# Fitting a nanobody to a PIN domain nuclease

The surface this nanobody covers on a PIN domain nuclease from Flavobacterium sp. is built from helices and adjoining loops, where hydrophobic side chains lie among polar and charged ones. Every structure and binding outcome here comes from a structure prediction model, not from measurement.

Target sequence: MYLLDTNAIIDYLNNKLSSETNILMDNISIPQISIATRIELSILPNADEKQIEIINQYISYCTVFELTEDVVLKIIEIRKKYKIRDFDSIIAATALVHKLTLITSDKDFNNIRKLKIIAPNKL

Starting nanobody: QVQLVESGGGLVQAGGSLRLSCVVSGSVSSGNVMGWYRQAPGKQRELVAAIIGVGRTKYVDSVKGRFTISKDNAKKTVYLQMNSLKPEDTADYFCNLEFPWDSDSDVWGQGTQVTVSS

The predicted pose of the binder on its target:
């Protein structure tokens, strides 16, 4: 089970991923994202009308994980232990609470204990 | 290095059916936008049908209820089933693959001619 970050989704839609990662992504029947990723997809700078339509359609097929109390507590734990951006802490906490493998190219996640990561271009 | 190869065009009588196929070669995600466009002589190229990522479809009003776009990800093929064909559907039909964040990389097929006789 996978949690997708913003850049993995954009690269997938724009055919920037390896053929192995494209196959992985193609086989995800219901994409899963954190509330942080949901927000980031909706506020992409300089997106034109076509890009916004495609993003909104993709989001409509996603499961978006809410900020439940157990996710919030995990965010607090992560923010106390690691130097990490606010949105990244939400993503990591969501993946840890729901026991998901995070698909991301961002190496800042690599230091978080117990977090399983797949880099999209290293498959 | 992605290529699109259309097939299935031809001559058909009004009221008939044709199925167009577009085979995608190369390494490409199935999450992109694929579509069929057509261009009649002396007219602008127009969108006929599109399929977006996980299966959302769009159609121009003149073909709704008669044409169906679908894709087979295992065969890397996009289809356009054309039923109840009319002479005004006569055009060159082009398969298209869009990269929305890099439109300079969009890919077009060479086209397949559909002629509907009255």
């Amino acid at each position: 089970m996978y949690l997708l970050d913003t850049n993995a989704i954009i690269d997938y839609l724009n055919n920037k991923l390896s053929s192995e990662t494209n196959i992985l992504m193609d086989n995800i029947s219901i994409p899963q994202i954190s509330i942080a990723t949901r927000i980031e997809l909706s506020i992409l700078p300089n997106a034109d009308e076509k890009q916004i339509e495609i993003i909104n359609q993709y989001i409509s097929y996603c499961t978006v994980f809410e900020l439940t109390e157990d996710v919030v507590l995990k965010i607090i734990e992560i923010r106390k232990k690691y130097k990490i951006r606010d949105f990244d802490s939400i993503i990591a906490a969501t993946a840890l609470v729901h026991k998901l493998t995070l698909i991301t190219s961002d190496k800042d996640f690599n230091n978080i204990r117990k977090l399983k990561i797949i880099a999209p271009n290293k498959l | 290095q992605v290529q699109l190869v259309e097939s299935g065009g031809g001559l058909v009588q009004a009221g008939g059916s044709l199925r167009l196929s577009c085979v995608v070669s190369g390494s490409v995600s199935s999450g992109n936008v694929m579509g069929w466009y057509r261009q009649a002589p002396g007219k602008q190229r127009e969108l006929v049908a599109a399929i977006i990522g996980v299966g959302r479809t769009k159609y121009v009003d003149s073909v709704k209820g008669r044409f169906t776009i679908s894709k087979d990800n295992a065969k890397k093929t996009v289809y356009l089933q054309m039923n109840s064909l009319k002479p005004e559907d006569t055009a060159d039909y082009f398969c298209n693959l869009e990269f929305p964040w890099d439109s300079d990389s969009d890919v077009w097929g060479q086209g397949t001619q559909v002629t509907v006789s009255s």

Numbering is sequential along each chain. Each step makes replacements in the current lead, initially the starting nanobody, which cannot be placed confidently on the target.

## CDR1, CDR2 and their neighbours

Step 1. What do N32->V in CDR1 and V54->P in CDR2 do?

Result: Predicted binding is improved, and this becomes the current lead. V32 rests against target N15 and P54 against target Y61. Proline suits an aromatic partner, though either replacement could be responsible.

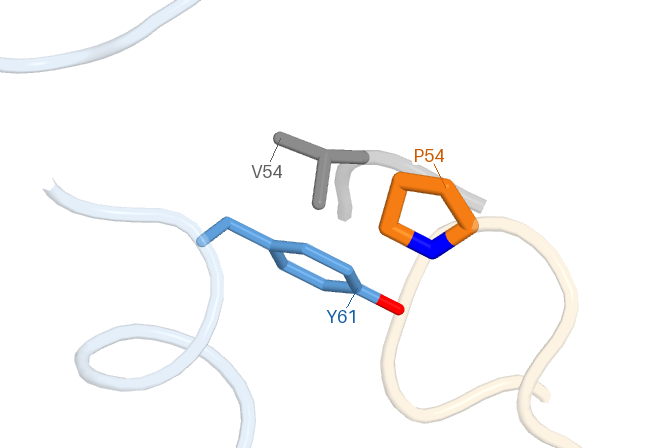
V54->P near target Y61, with the old side chain gray, the new one orange and the target blue. Throughout, dashed lines are the polar contacts of just the one model drawn; the discussion ignores those that don't recur across predictions.

Step 2. How does the design fare with G31->M in CDR1 and P54->I?

Result: It underperforms badly in silico. G31 had a backbone hydrogen bond to target Y12 and P54 met Y61, but now no reliable pose emerges. Replacing glycine and proline may reshape both loops.

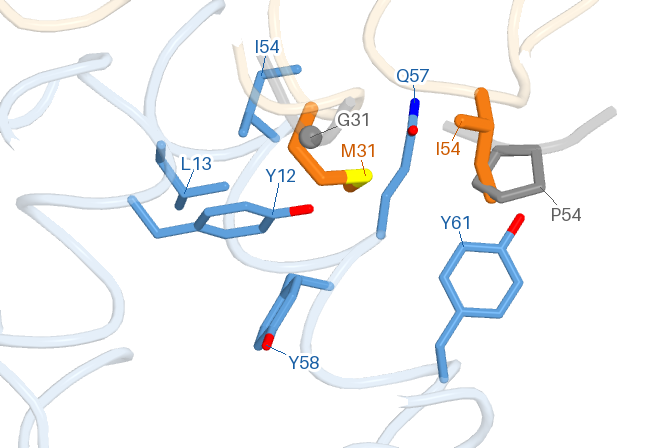
G31->M and P54->I with target Y12, Y58 and Y61.

Step 3. What follows from S30->N in CDR1 and F99->G in CDR3?

Result: The modelled interaction gets much weaker, and the placement becomes uncertain. S30 had hydrogen-bonded to target D26, while F99 lay against N14 and N15, which glycine has no side chain to cover.

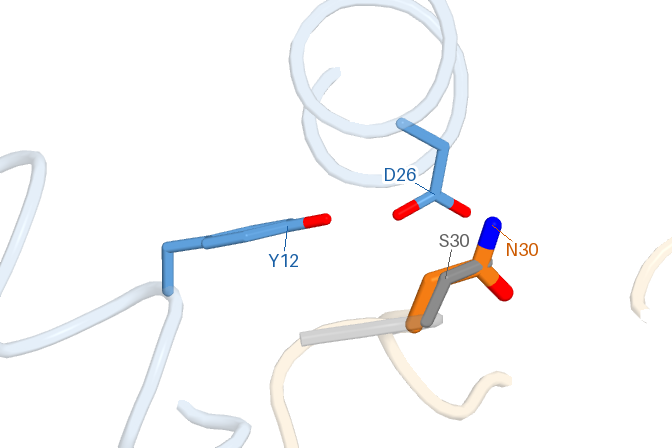
S30->N with target Y12 and D26.

Step 4. What if S30->N comes with R56->S in CDR2?

Result: This design is predicted to bind more tightly and becomes the current lead. N30 keeps the backbone bond to target D26. S56 preserves arginine's contacts with target Q57 and adds a backbone hydrogen bond to Y61. This points to F99->G as the likelier problem in step 3.

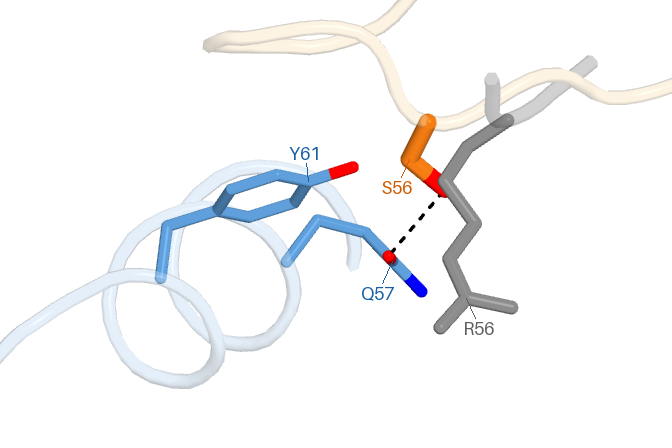
R56->S with target Q57 and Y61.

Step 5. What happens with S29->T in CDR1 and S56->K?

Result: Predicted binding is sharply reduced. K56 forms a salt bridge with target E53 but gives up Y61. T29 gains a hydrogen bond to target L13 and loses its backbone bond to N15. The new contacts apparently cannot offset the losses.

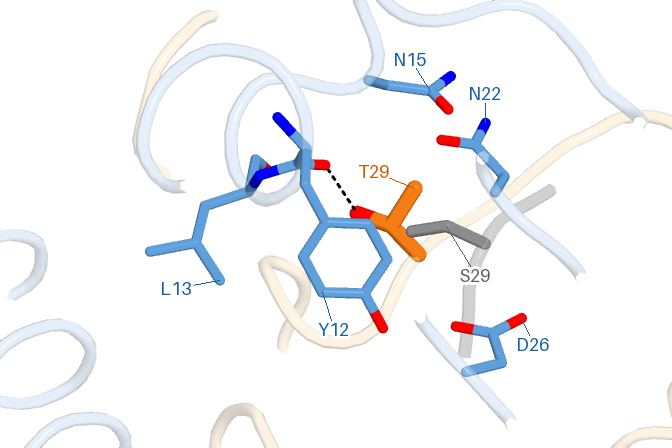
S29->T with target Y12, L13, N15 and N22.

Step 6. How about S56->D with P100->S in CDR3?

Result: The pair underperforms heavily in silico. D56 loses serine's hydrogen bonds to target Q57 and Y61. S100 keeps the backbone bond to target Q51 but lacks proline's hydrophobic contact with I54. Either loss could matter.

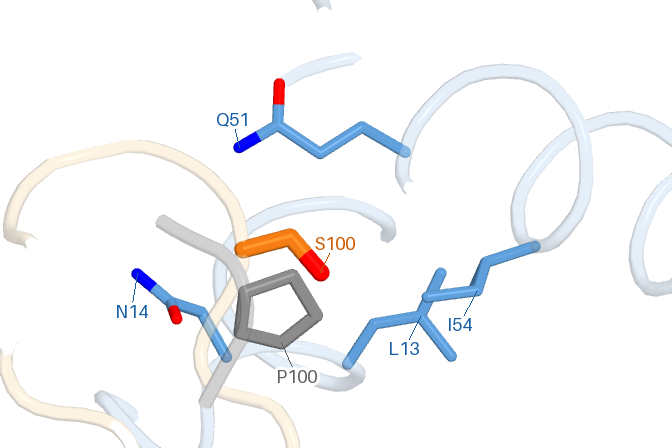
P100->S with target Q51 and I54.

Step 7. What does G31->F do alone?

Result: The modelled interaction gets much stronger, giving a new current lead. F31 only grazes target N15, and glycine's bond to Y12 disappears. However, the pose shifts, and binder N30 settles against target N15 and N22 and hydrogen-bonds to the L17 backbone. The benefit probably comes from this repositioning more than from the ring's own contact.

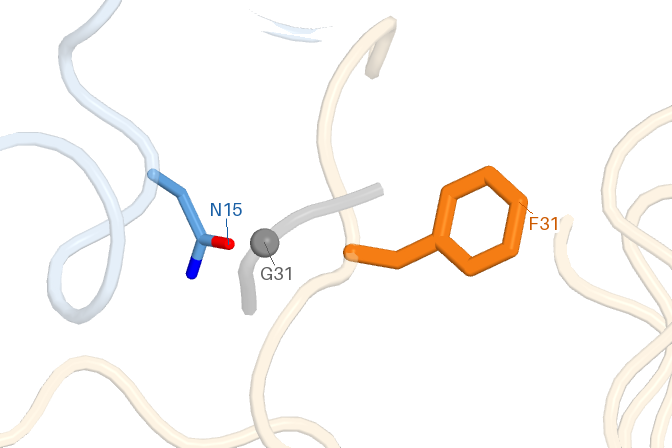
G31->F near target N15, with the old binder laid onto the new pose.

## CDR3 and the contacts around target N15 and Q57

Step 8. What is the effect of L97->S in CDR3?

Result: Predicted binding is greatly reduced. Leucine only brushed target N15, and serine makes no lasting contact. Yet binder N30, V32 and I52 lose contacts with target L17, N15 and Y58, respectively, suggesting that leucine supports the binding loops.

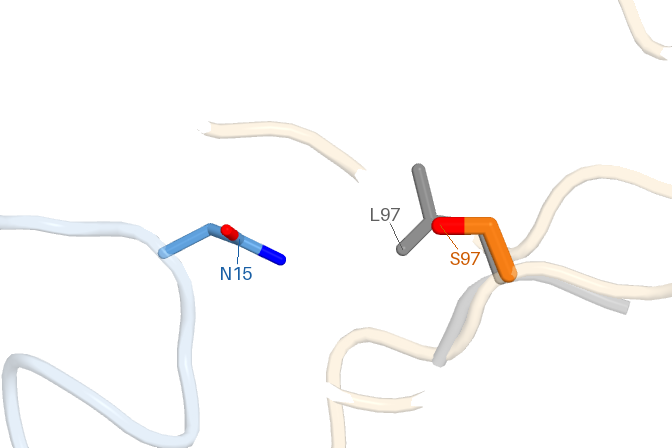
L97->S near target N15.

Step 9. What comes of S29->A with S56->R?

Result: The design is predicted to bind far more weakly. A29 reaches target Y12 and N15, where serine skimmed S19 and N22. R56 touches target Q57 without serine's hydrogen bonds. The pose shifts and binder N30 loses its step 7 contacts, a plausible cause.

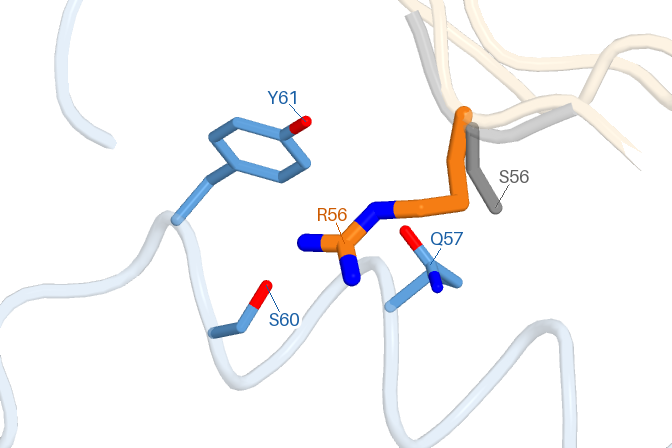
S56->R with target Q57, S60 and Y61, the old binder overlaid on the new pose.

Step 10. How do A50->K in CDR2 and S105->Q in CDR3 fare?

Result: Together they outperform the current lead in silico and are carried forward. Binder K50 makes a backbone hydrogen bond to target Q57, which alanine hardly reached. Q105 just reaches target K16, while binder D102 gains a salt bridge to K16 and a hydrogen bond to N14. Part of the gain may therefore be indirect.

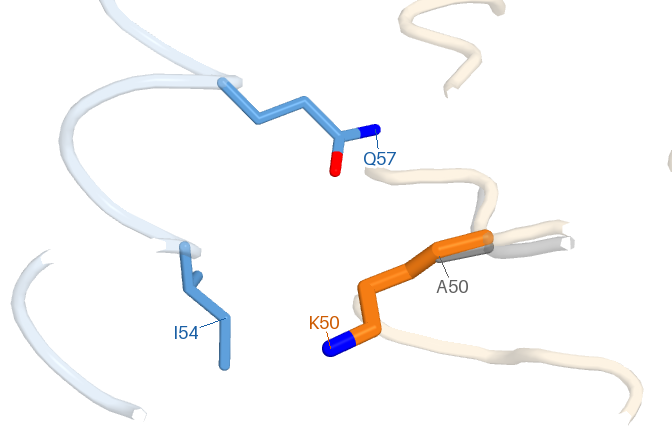
A50->K with target I54 and Q57.

Step 11. What about K58->L in CDR2 with L97->T?

Result: The modelled interaction gets far weaker. L58 keeps contact with target Q57 and adds E53, an acidic partner ill suited to leucine. T97 loses touch with target N15, and binder N30 loses contacts, echoing step 8.

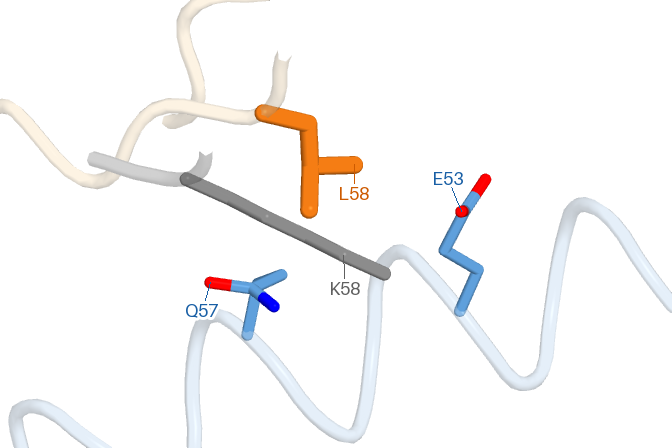
K58->L with target E53 and Q57.

Step 12. What changes with T57->L in CDR2 and F99->T?

Result: Predicted binding is essentially unchanged, so the current lead stays. Either residue at 57 only skims target Q57, and T99 contacts target N14 in place of N15. An aromatic ring at 99 seems dispensable here.

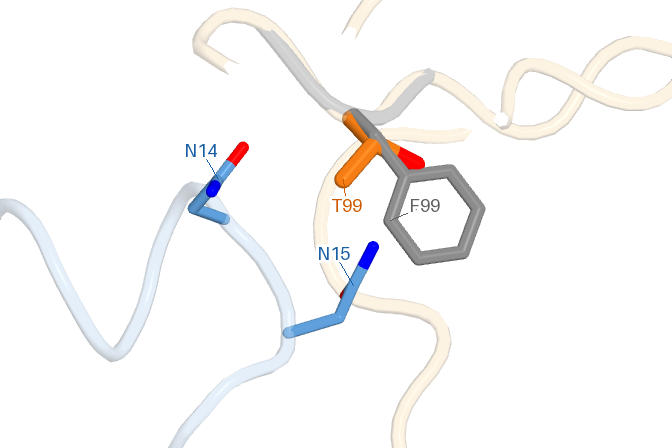
F99->T with target N14 and N15.

## The patch around target L13 and I54, and its rim

Step 13. Where do K50->T and P100->Y take the design?

Result: It is predicted to bind more weakly. T50 retains the backbone bond to target Q57. Y100 loses proline's fit against target N14 and I54 and its backbone bond to Q51, so tyrosine may suit this turn poorly.

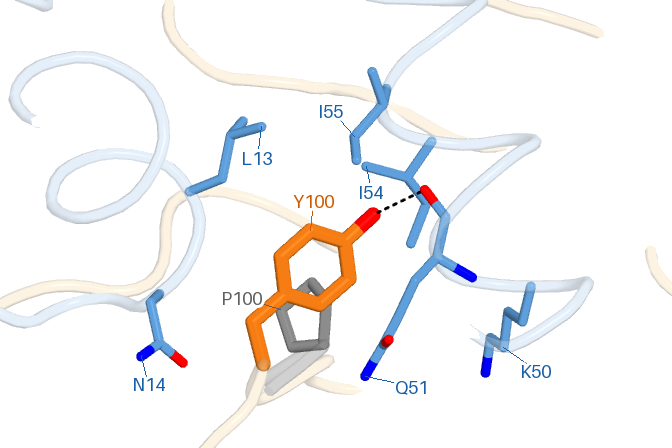
P100->Y with target N14, Q51 and I54.

Step 14. What do V32->H in CDR1 and I52->T in CDR2 bring?

Result: Predicted binding is strongly reduced. V32 lay against target Y12 and L13, whereas histidine merely brushes N15. T52 hydrogen-bonds to target Q57 but abandons I54 and Y58. Polar groups seem a poor match for this hydrophobic patch.

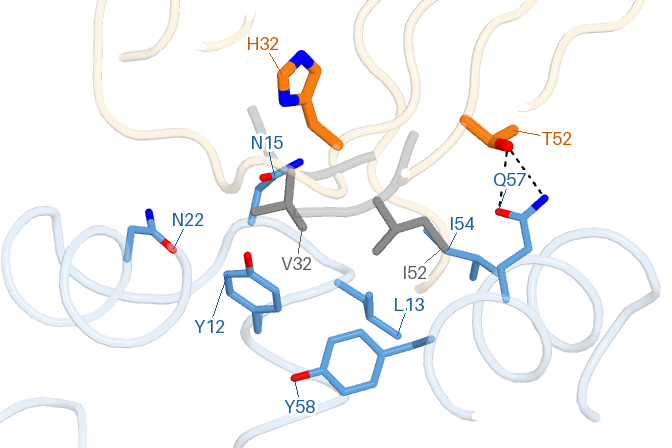
V32->H and I52->T with target Y12, L13, I54, Q57 and Y58.

Step 15. And I52->V with F99->I?

Result: This variant underperforms by a wide margin in silico. V52 keeps isoleucine's partners, and I99 adds target N14 to N15, so the local contacts do not explain it. Losses elsewhere, including binder V33 against target L13, may contribute.

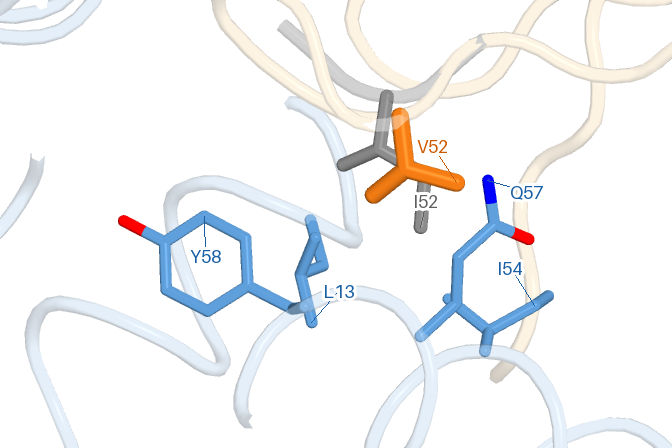
I52->V with target I54, Q57 and Y58.

Step 16. What follows N30->W in CDR1 and W101->Q in CDR3?

Result: The modelled interaction gets much weaker, with no dependable pose. W101 had spanned target I10, L13, N14, Q51 and I55, a surface glutamine is unlikely to fill. Tryptophan at 30 may also disrupt asparagine's hydrogen bonds to target L17 and N22.

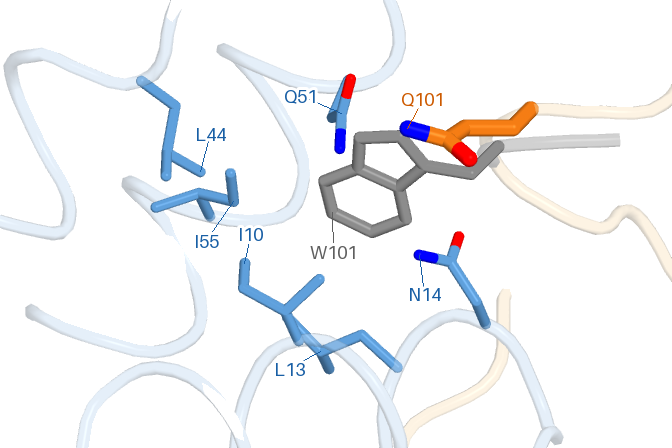
W101->Q with target I10, L13, N14, Q51 and I55.

Step 17. How do P54->L and K58->N perform?

Result: The design is predicted to bind much more weakly. L54 trades target D26 for Q57 and Y61, while N58 lets go of Q57. The pose shifts, and binder N30 again loses contacts with target N15, L17 and N22, which may explain the drop.

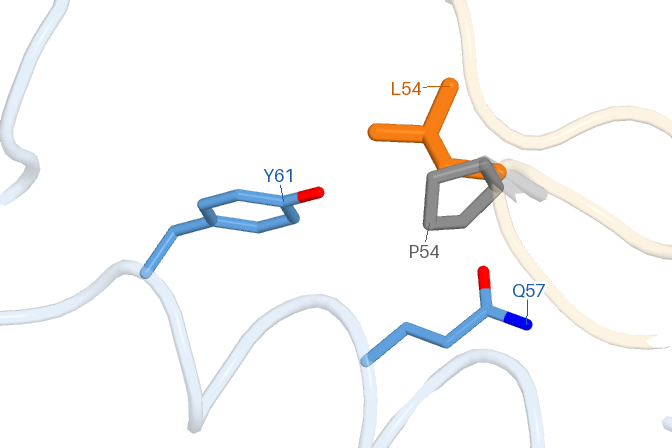
P54->L with target Q57 and Y61, the old binder overlaid on the new pose.

## The whole interface

The best design is the one from step 10, carrying S30->N, G31->F, N32->V, A50->K, V54->P, R56->S and S105->Q. It far outperforms the start in silico, and its interface is confidently predicted.

Final nanobody: QVQLVESGGGLVQAGGSLRLSCVVSGSVSNFVVMGWYRQAPGKQRELVAKIIGPGSTKYVDSVKGRFTISKDNAKKTVYLQMNSLKPEDTADYFCNLEFPWDSDQDVWGQGTQVTVSS

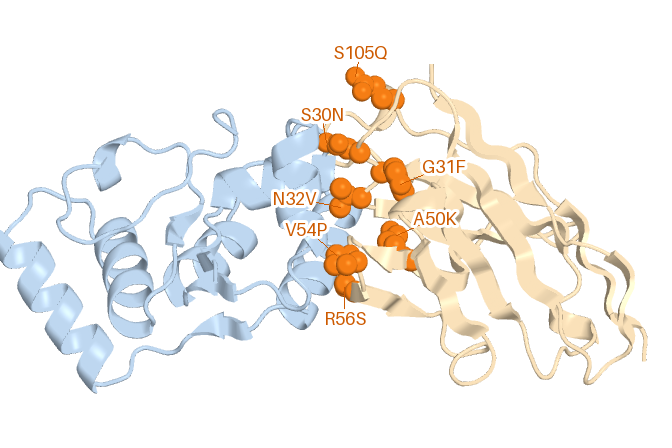
The final complex, with the target pale blue, the binder pale orange and side chains that differ from the start as orange spheres.

The predictions favor a hydrophobic centre, with binder V32, V33, I52, P100 and W101 covering target Y12, L13, I54, I55 and Y58. Around it they favor short hydrogen-bonding side chains: N30 beside target L17 and N22, and S56 beside target Q57. Acidic CDR3 residues complete the interface, with D102 meeting target K16, and E98 and D106 meeting target K50.

Binder F31 and L97 are favored despite scant contact, probably because they position other residues, and P54 may help likewise. The changes to avoid, although mostly tested in pairs, are polar residues in the hydrophobic centre, charge at 56, glycine at 99, loss of proline at 54 or 100, and anything that pulls N30 from its site.